An arginine, with a long aliphatic stem and a charged tip, marked the binding site on the target, a GrpB family protein from Alphaproteobacteria. It shared a helix with an aspartate and a pair of leucines, offering both polar and hydrophobic surface to the binder, a 113-residue nanobody. All structures and binding effects described here were computed, and none was tested experimentally.

Target sequence: MKVIRPHDPRWKELFTVEAQSLRAQLGQTALQIEHIGSTAIPNILAKPIIDIVVEAASLEDLEAQTPAMVKIGYESRGEHGIPGRRYFKKRRDGSGVGYHVHSFARGSTHIVRHVQFRDFLLLEPDVAQEYSALKQTLASSTGVLVDDYVQRKSEFVGRVQRLASLRFSEAAE

Starting nanobody: QVQLQESGGGLVQAGGSLRLSCAASGNIDSLNRMGWYRQAPGKEREFVAAITSTGITKYADSVKGRFTISRDNAKNTVYLQMNSLKPEDTAVYYCASDAGLYWGQGTQVTVSS

The two are predicted to dock like this:
Amino acid sequence: MKVIRPHDPRWKELFTVEAQSLRAQLGQTALQIEHIGSTAIPNILAKPIIDIVVEAASLEDLEAQTPAMVKIGYESRGEHGIPGRRYFKKRRDGSGVGYHVHSFARGSTHIVRHVQFRDFLLLEPDVAQEYSALKQTLASSTGVLVDDYVQRKSEFVGRVQRLASLRFSEAAE
Amino acid sequence: QVQLQESGGGLVQAGGSLRLSCAASGNIDSLNRMGWYRQAPGKEREFVAAITSTGITKYADSVKGRFTISRDNAKNTVYLQMNSLKPEDTAVYYCASDAGLYWGQGTQVTVSS
Repeated sequence: MKVIRPHDPRWKELFTVEAQSLRAQLGQTALQIEHIGSTAIPNILAKPIIDIVVEAASLEDLEAQTPAMVKIGYESRGEHGIPGRRYFKKRRDGSGVGYHVHSFARGSTHIVRHVQFRDFLLLEPDVAQEYSALKQTLASSTGVLVDDYVQRKSEFVGRVQRLASLRFSEAAE
Repeated sequence: QVQLQESGGGLVQAGGSLRLSCAASGNIDSLNRMGWYRQAPGKEREFVAAITSTGITKYADSVKGRFTISRDNAKNTVYLQMNSLKPEDTAVYYCASDAGLYWGQGTQVTVSS
């Protein structure tokens, strides 16, 4: 059972340690390493999973990352439903925290969407609380409501991604 | 842990300017969002301005056009440039990280008529 939890400021510290390990192993092939997802957003509920996006310098570097990731304990999951992604999971240690790495080549719109989603929610606490409430509803749902929750969460995420894209377009002016 | 240190507060006449600084130390990766809040005597702490690590900003309506938040990543420092100050801007100003997970001790700003 995956249990959502109140925000834990140690999640950012754990990200920092893991990011150092990723940087050390991936070297110059990793242009950017970012903490994303719900654990990157304070004051909302999240499963204790540190989601990380890694920008690889090129498609060649992206493909080459798999052996390095396995060497530091990640299980490779390939694209896992998102074309152009290399997805990696690391089993929780004694802290009860898991790590999911989403690697993309430079220029991927998936990198932009993940970062903009995070940053929009960092600036919009009412929207972040709406997201947290949706997660609470799913966590308390059983059986027949699960598909409805998945759809509502997908619609919420899509709406926020569109709002974030607009916000970033206005800032770039 | 993150430690935040404000500076730059003081007494200024209405219409004047001040620049507040917030220097961050410790785990700087938790600086994805930095911001300023203020608390006037007898009032609740209220949001003033915030900036993310990617540089997008948000301002309270009461300060838009007068206050500017900026960030110097090399110095791990966030600034609040306050122009056209009004007596109602008088407050203790607090720097905050990650929407209030970490707070500074505050710096007093007093705007006289």

Residues were numbered sequentially along each chain, without an antibody numbering scheme. The starting nanobody served as the first working design, and each candidate was made from, and compared with, the working design of the moment.

## Positions 32 and 99

The first candidate combined N32Y in CDR1 with A99I in CDR3, and its predicted affinity was lower. The binder's Asn32 had rested against target Arg118, while the backbone of Ala99 had hydrogen-bonded to target Asn43. Both side chains grew, but the model could not place the candidate reliably, and neither edit could be singled out.

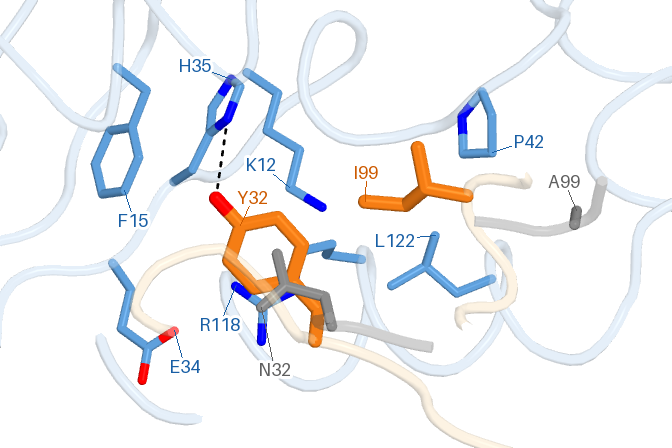
N32Y and A99I near target Glu34, His35, Pro42 and Arg118, with old side chains in gray, new ones in orange and target residues in blue. In every panel, a dashed line is a polar contact in that particular model; the text goes by what most predictions agree on, which may be fewer bonds.

## Lysine 58

With K58N in CDR2, predicted affinity fell. The lysine had formed a salt bridge with target Glu124, lain against Leu123 and hydrogen-bonded to that leucine's backbone. No dependable pose emerged, but a short, neutral asparagine probably lacked both the reach and the charge for this role.

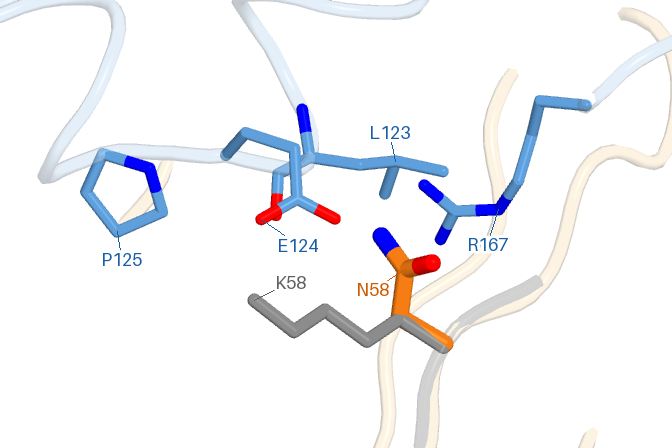
K58N laid onto the earlier pose, beside target Leu123 and Glu124.

## Arginine 33

R33Y in CDR1 made the nanobody less likely to bind, by the model. Arg33 had touched target Leu122 and donated a hydrogen bond to its backbone. That bond may have been missed in this setting, although the tyrosine's own contacts remained uncertain.

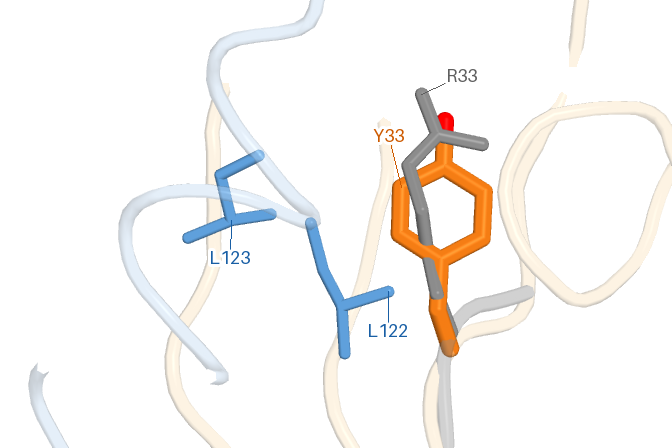
R33Y beside target Leu122 and Leu123.

## Serine 30

The candidate carrying S30G in CDR1 came out ahead in the prediction and became the working design. The serine had only grazed target Lys12, whereas the glycine hydrogen-bonded to it through the binder's backbone. Removing the side chain plausibly let the loop bend or approach more closely.

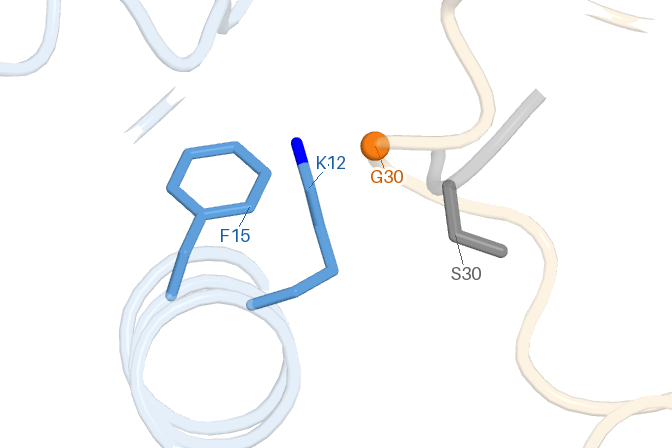
S30G near target Lys12 and Phe15, with the old binder laid onto the new pose.

## Positions 30 and 54

When G30A was paired with T54I in CDR2, predicted affinity decreased sharply. Gly30 had bonded to target Lys12, and Thr54 had hydrogen-bonded to Asp119 while contacting Phe168. Alanine would restrict the backbone, and isoleucine has no hydroxyl to offer a carboxylate. Either could have contributed, and the complex was too uncertain to say more.

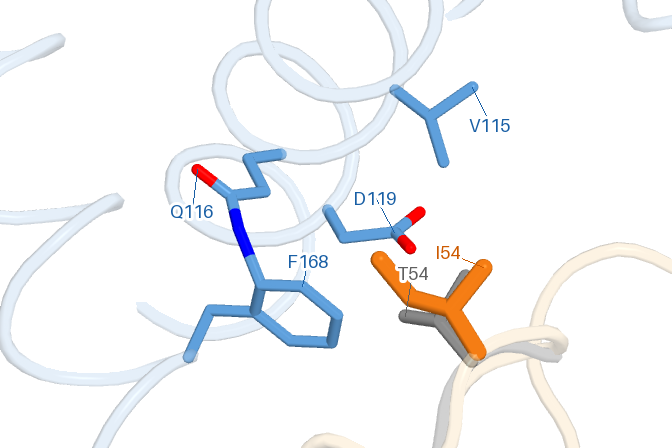
T54I near target Asp119 and Phe168.

## Isoleucine 56

I56S in CDR2 left predicted affinity much lower. The isoleucine had nestled against target Asp119, Leu123 and Phe168. A small polar serine would cover less of this largely hydrophobic patch, a loss this working design apparently could not absorb, as no convincing pose was found.

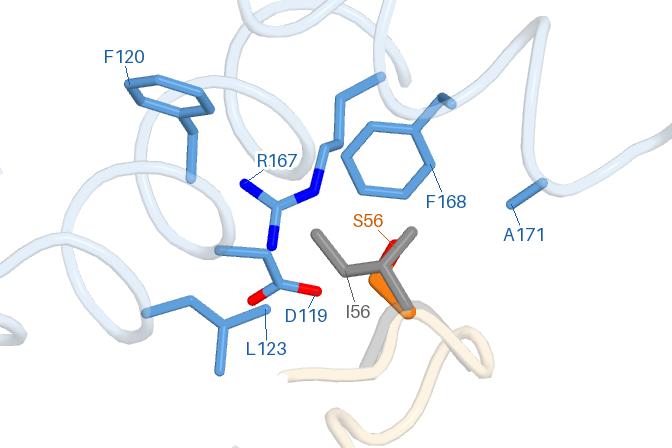
I56S laid onto the earlier pose, near target Asp119, Leu123 and Phe168.

## Positions 32 and 33

Predicted affinity rose when N32Y and R33Y were made together, and both were carried forward. Asn32 had contacted and hydrogen-bonded to target Arg118. Tyr32 instead spread across Glu34, His35 and Arg118 and bonded to the His35 backbone. Tyr33 gave up the arginine's hydrogen bond but covered Leu123 as well as Leu122. Elsewhere, the backbone of binder Asp29 gained a bond to target Lys12, and binder Ile56 lost contact with Asp119.

Each tyrosine had appeared in an earlier candidate that fell behind. The rings may have depended on each other, on Gly30 or on retaining Ala99, so neither could take the credit alone.

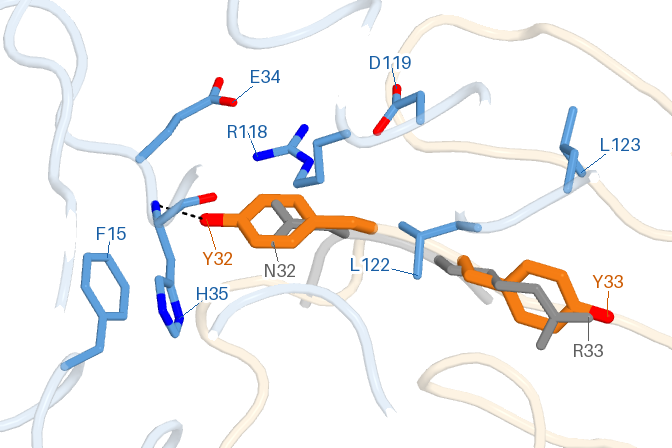
N32Y and R33Y with target Glu34, His35, Arg118, Leu122 and Leu123.

## Leucine 101

After L101E in CDR3, the candidate was far less likely to bind, by the model, and had no well-defined pose. The leucine had leaned on target Pro9. A proline ring offers nonpolar surface and no partner for a charge, which probably made glutamate a poor match.

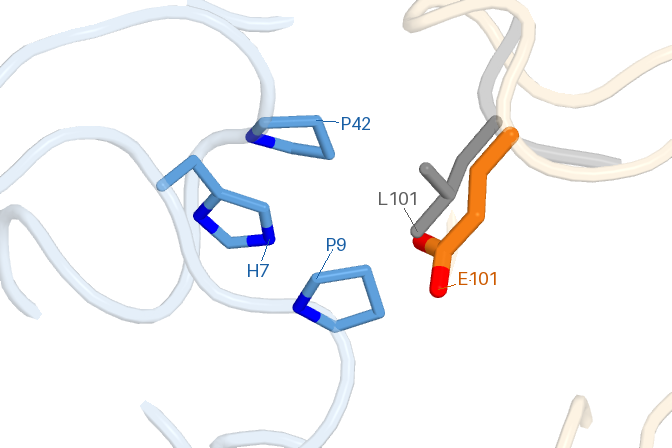
L101E laid onto the earlier pose, near target His7, Pro9 and Pro42.

## Positions 30 and 33

G30S together with Y33N came out far behind in the prediction. Gly30 had bonded to target Lys12, and Tyr33 had covered Leu122 and Leu123. The new contacts could not be resolved. Serine had already been less favorable at position 30, and asparagine would shield the leucines poorly, but their effects were not separated.

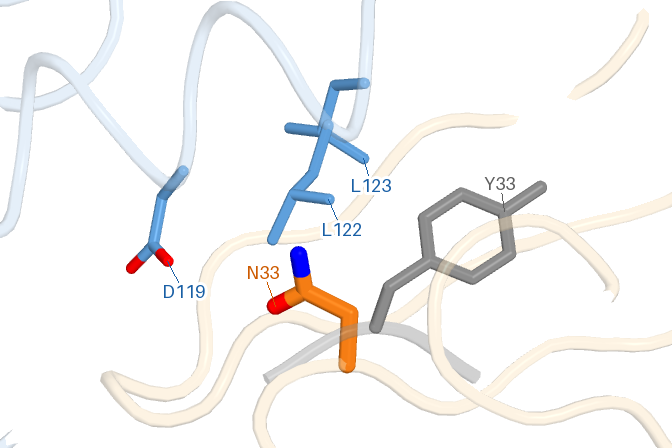
Y33N near target Asp119, Leu122 and Leu123.

## Asparagine 27

Predicted affinity fell steeply with N27Q in CDR1. Asn27 had hydrogen-bonded to target Glu13 and Thr16 and sat against the threonine. Glutamine kept the amide but moved it one carbon farther out, perhaps beyond the position that suited both partners. The model settled on no reliable arrangement.

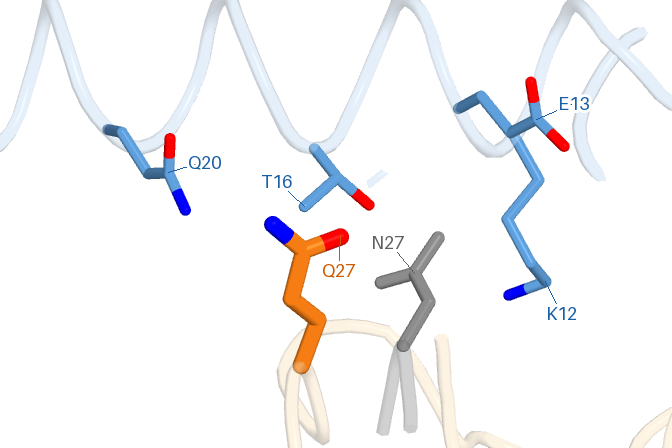
N27Q near target Glu13 and Thr16.

## Positions 32 and 98

The candidate with Y32V and, in CDR3, D98G had much lower predicted affinity and an uncertain pose. Tyr32 had spanned target Glu34, His35 and Arg118, while Asp98 had only brushed Lys12 and Pro42. Valine could hardly replace the ring's reach or hydroxyl, though glycine might also have loosened CDR3.

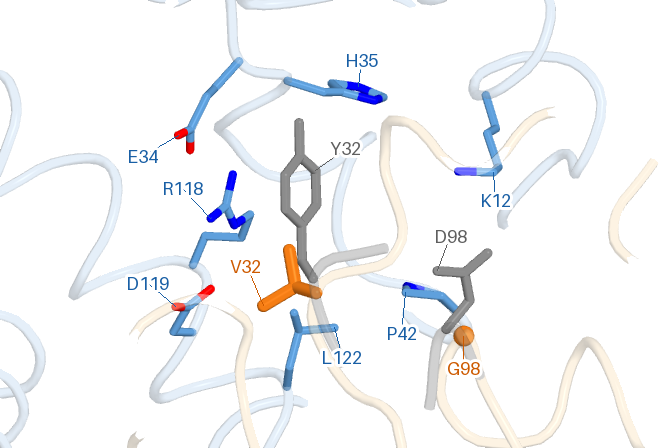
Y32V and D98G laid onto the earlier pose, near target Lys12, Glu34, His35, Pro42 and Arg118.

## Threonine 52

T52V in CDR2 increased predicted affinity and entered the working design. Threonine had hydrogen-bonded to target Asp119 and contacted both Asp119 and Leu123. The similarly shaped valine kept the packing without the bond. A methyl group may have suited the neighboring leucine better than a hydroxyl did.

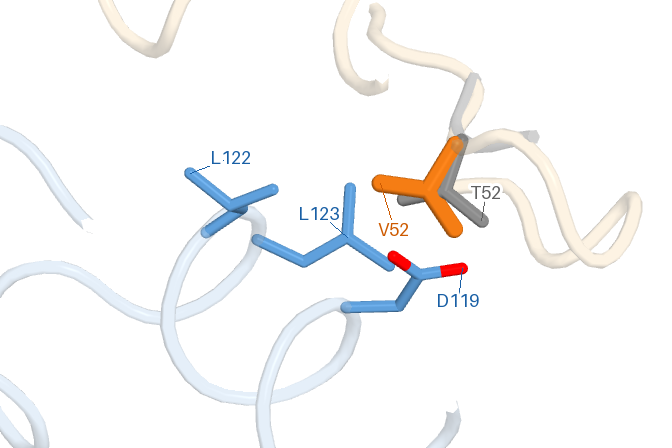
T52V beside target Asp119, Leu122 and Leu123.

## Positions 27 and 32

Combining N27Q with Y32N lowered predicted affinity. Gln27 still touched target Glu13 but lost the Thr16 contact and the asparagine's hydrogen bonds. Asn32 reached only Arg118, abandoning Glu34 and His35, and binder Asp29 lost its backbone bond to target Lys12. CDR1 thus appeared less well anchored, although the contacts did not explain why the drop was milder than with N27Q alone on the previous working design.

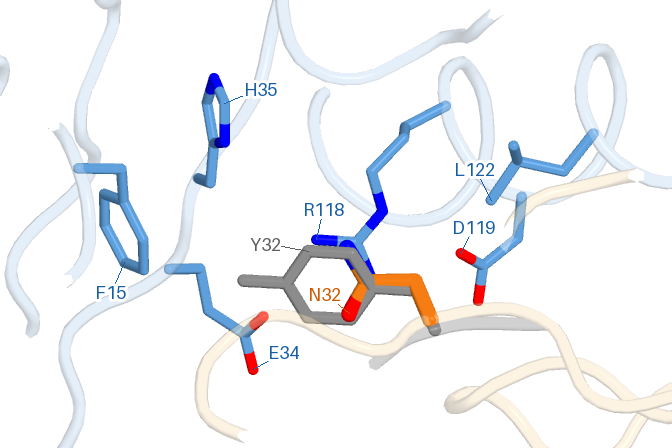
Y32N near target Glu34, His35 and Arg118.

## Tyrosine 32

With Y32H alone, predicted affinity was far lower. Histidine kept the bond to the backbone of target His35 and the contact with Arg118, and added hydrogen bonds to Glu34 and Arg118. However, it no longer packed against Glu34 or His35, and binder Asn27 parted from target Glu13. The new polar bonds seemed a poor exchange for the larger ring's fit.

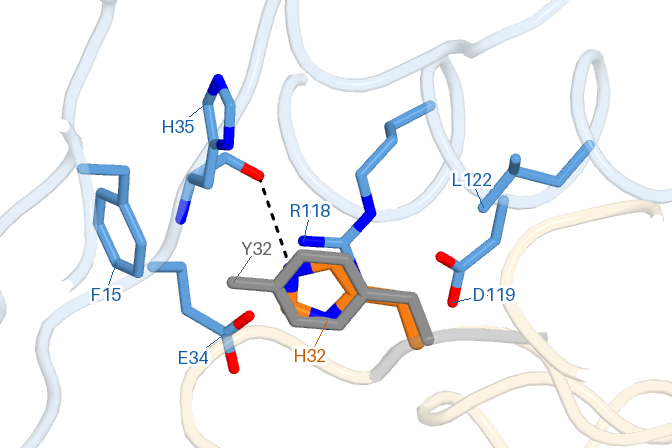
Y32H with target Glu34, His35 and Arg118.

## Aspartate 98

D98S brought a large decrease in predicted affinity. Asp98 had made only glancing contact with target Lys12 and Pro42, whereas Ser98 hydrogen-bonded to Glu34 in a different binding pose. The old contacts did not account for so large an effect. The aspartate's charge may have helped to orient the nanobody.

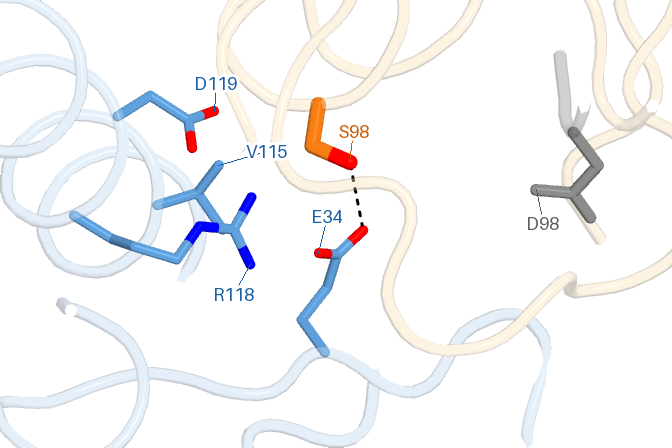
D98S near target Glu34 and Arg118, with the old binder laid onto the new pose.

## Charges at positions 27 and 32

N27R with Y32K made binding much less likely, by the model, and yielded no trustworthy pose. The edits replaced Asn27, bonded to target Glu13 and Thr16, and Tyr32, set against Glu34, His35 and Arg118. Despite the nearby glutamates, long cationic chains probably could not reproduce those fits, and Arg118 might have repelled the lysine.

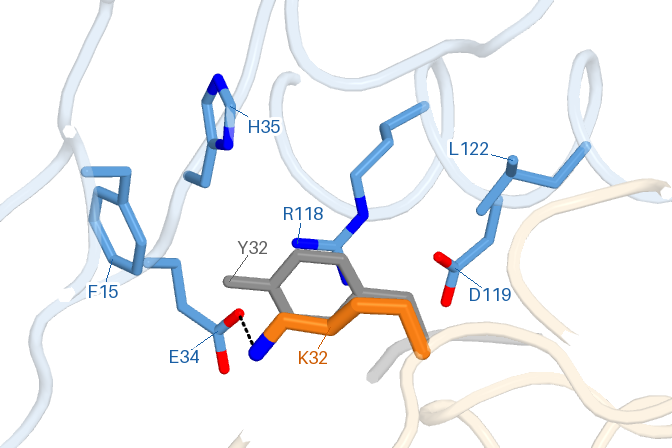
Y32K near target Glu34, His35 and Arg118.

## Threonine 57

T57S in CDR2 left predicted affinity essentially unchanged, and the working design kept its threonine. Both residues hydrogen-bonded to target Arg167 through their own backbone, which would explain why the methyl group mattered little.

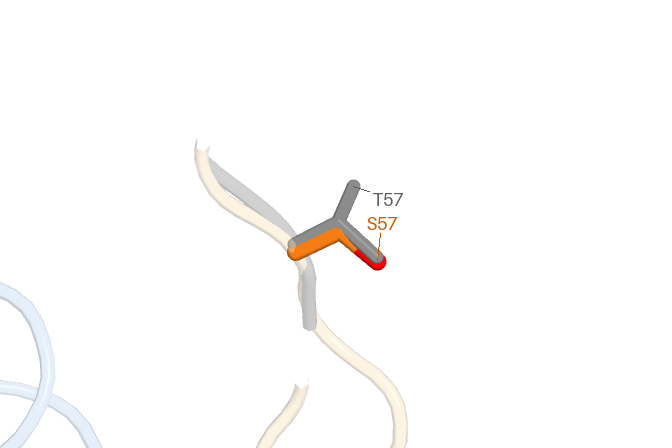
T57S, with no target residue close enough to be drawn.

## Positions 29 and 56

Predicted affinity was higher with D29F in CDR1 and I56S, and both edits were kept. Phe29 preserved the backbone bond to target Lys12 and extended the aspartate's Thr16 contact to Phe15 and Ala19. Ser56 retained Phe168 but relinquished Leu123 and Arg167. Binder Asp98 also settled against target Lys12, while binder Tyr33 lost Leu123. Since I56S alone had fared badly, the new aromatic packing plausibly drove the gain, but the background had changed and D29F was never tried alone.

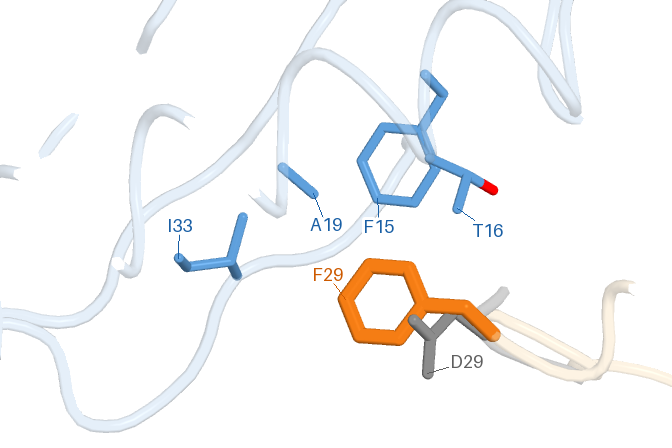
D29F beside target Phe15, Thr16 and Ala19.

## What the predictions favored

The best design overall carried D29F, S30G, N32Y, R33Y, T52V and I56S. Its modeled interface was confident, and its predicted affinity was far higher than that of the starting nanobody.

Final nanobody: QVQLQESGGGLVQAGGSLRLSCAASGNIFGLYYMGWYRQAPGKEREFVAAIVSTGSTKYADSVKGRFTISRDNAKNTVYLQMNSLKPEDTAVYYCASDAGLYWGQGTQVTVSS

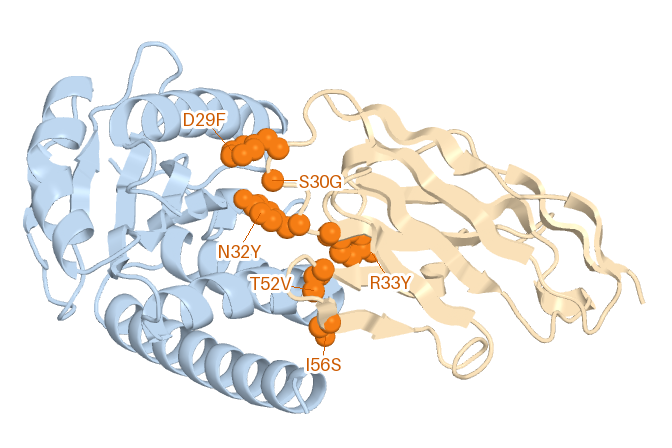
The final complex, with the target in pale blue, the binder in pale orange and side chains that differ from the start as orange spheres.

In CDR1, the predictions favored a short amide at position 27 for target Glu13 and Thr16, glycine at 30 beside Lys12, and tyrosine at 32 across Glu34, His35 and Arg118. Aromatic rings at 29, against Phe15, Thr16 and Ala19, and at 33, against Leu122, were favored only in combination with other edits.

In CDR2, the model preferred nonpolar valine at 52 beside target Leu123 and lysine at 58 to pair with Glu124, while binder Ser53 and Thr54 supplied hydrogen bonds to Asp119. Position 57 accepted serine or threonine, but serine at 56 depended on context. In CDR3, the predictions favored leucine at 101 against target Pro9 and aspartate at 98, which finally formed a salt bridge with Lys12.

The predictions argued against lengthening residue 27, shrinking residue 32, removing the charge at 58 or 98, and placing a charge against Pro9. Additional hydrogen bonds did not by themselves raise predicted affinity when packing was lost or the pose shifted.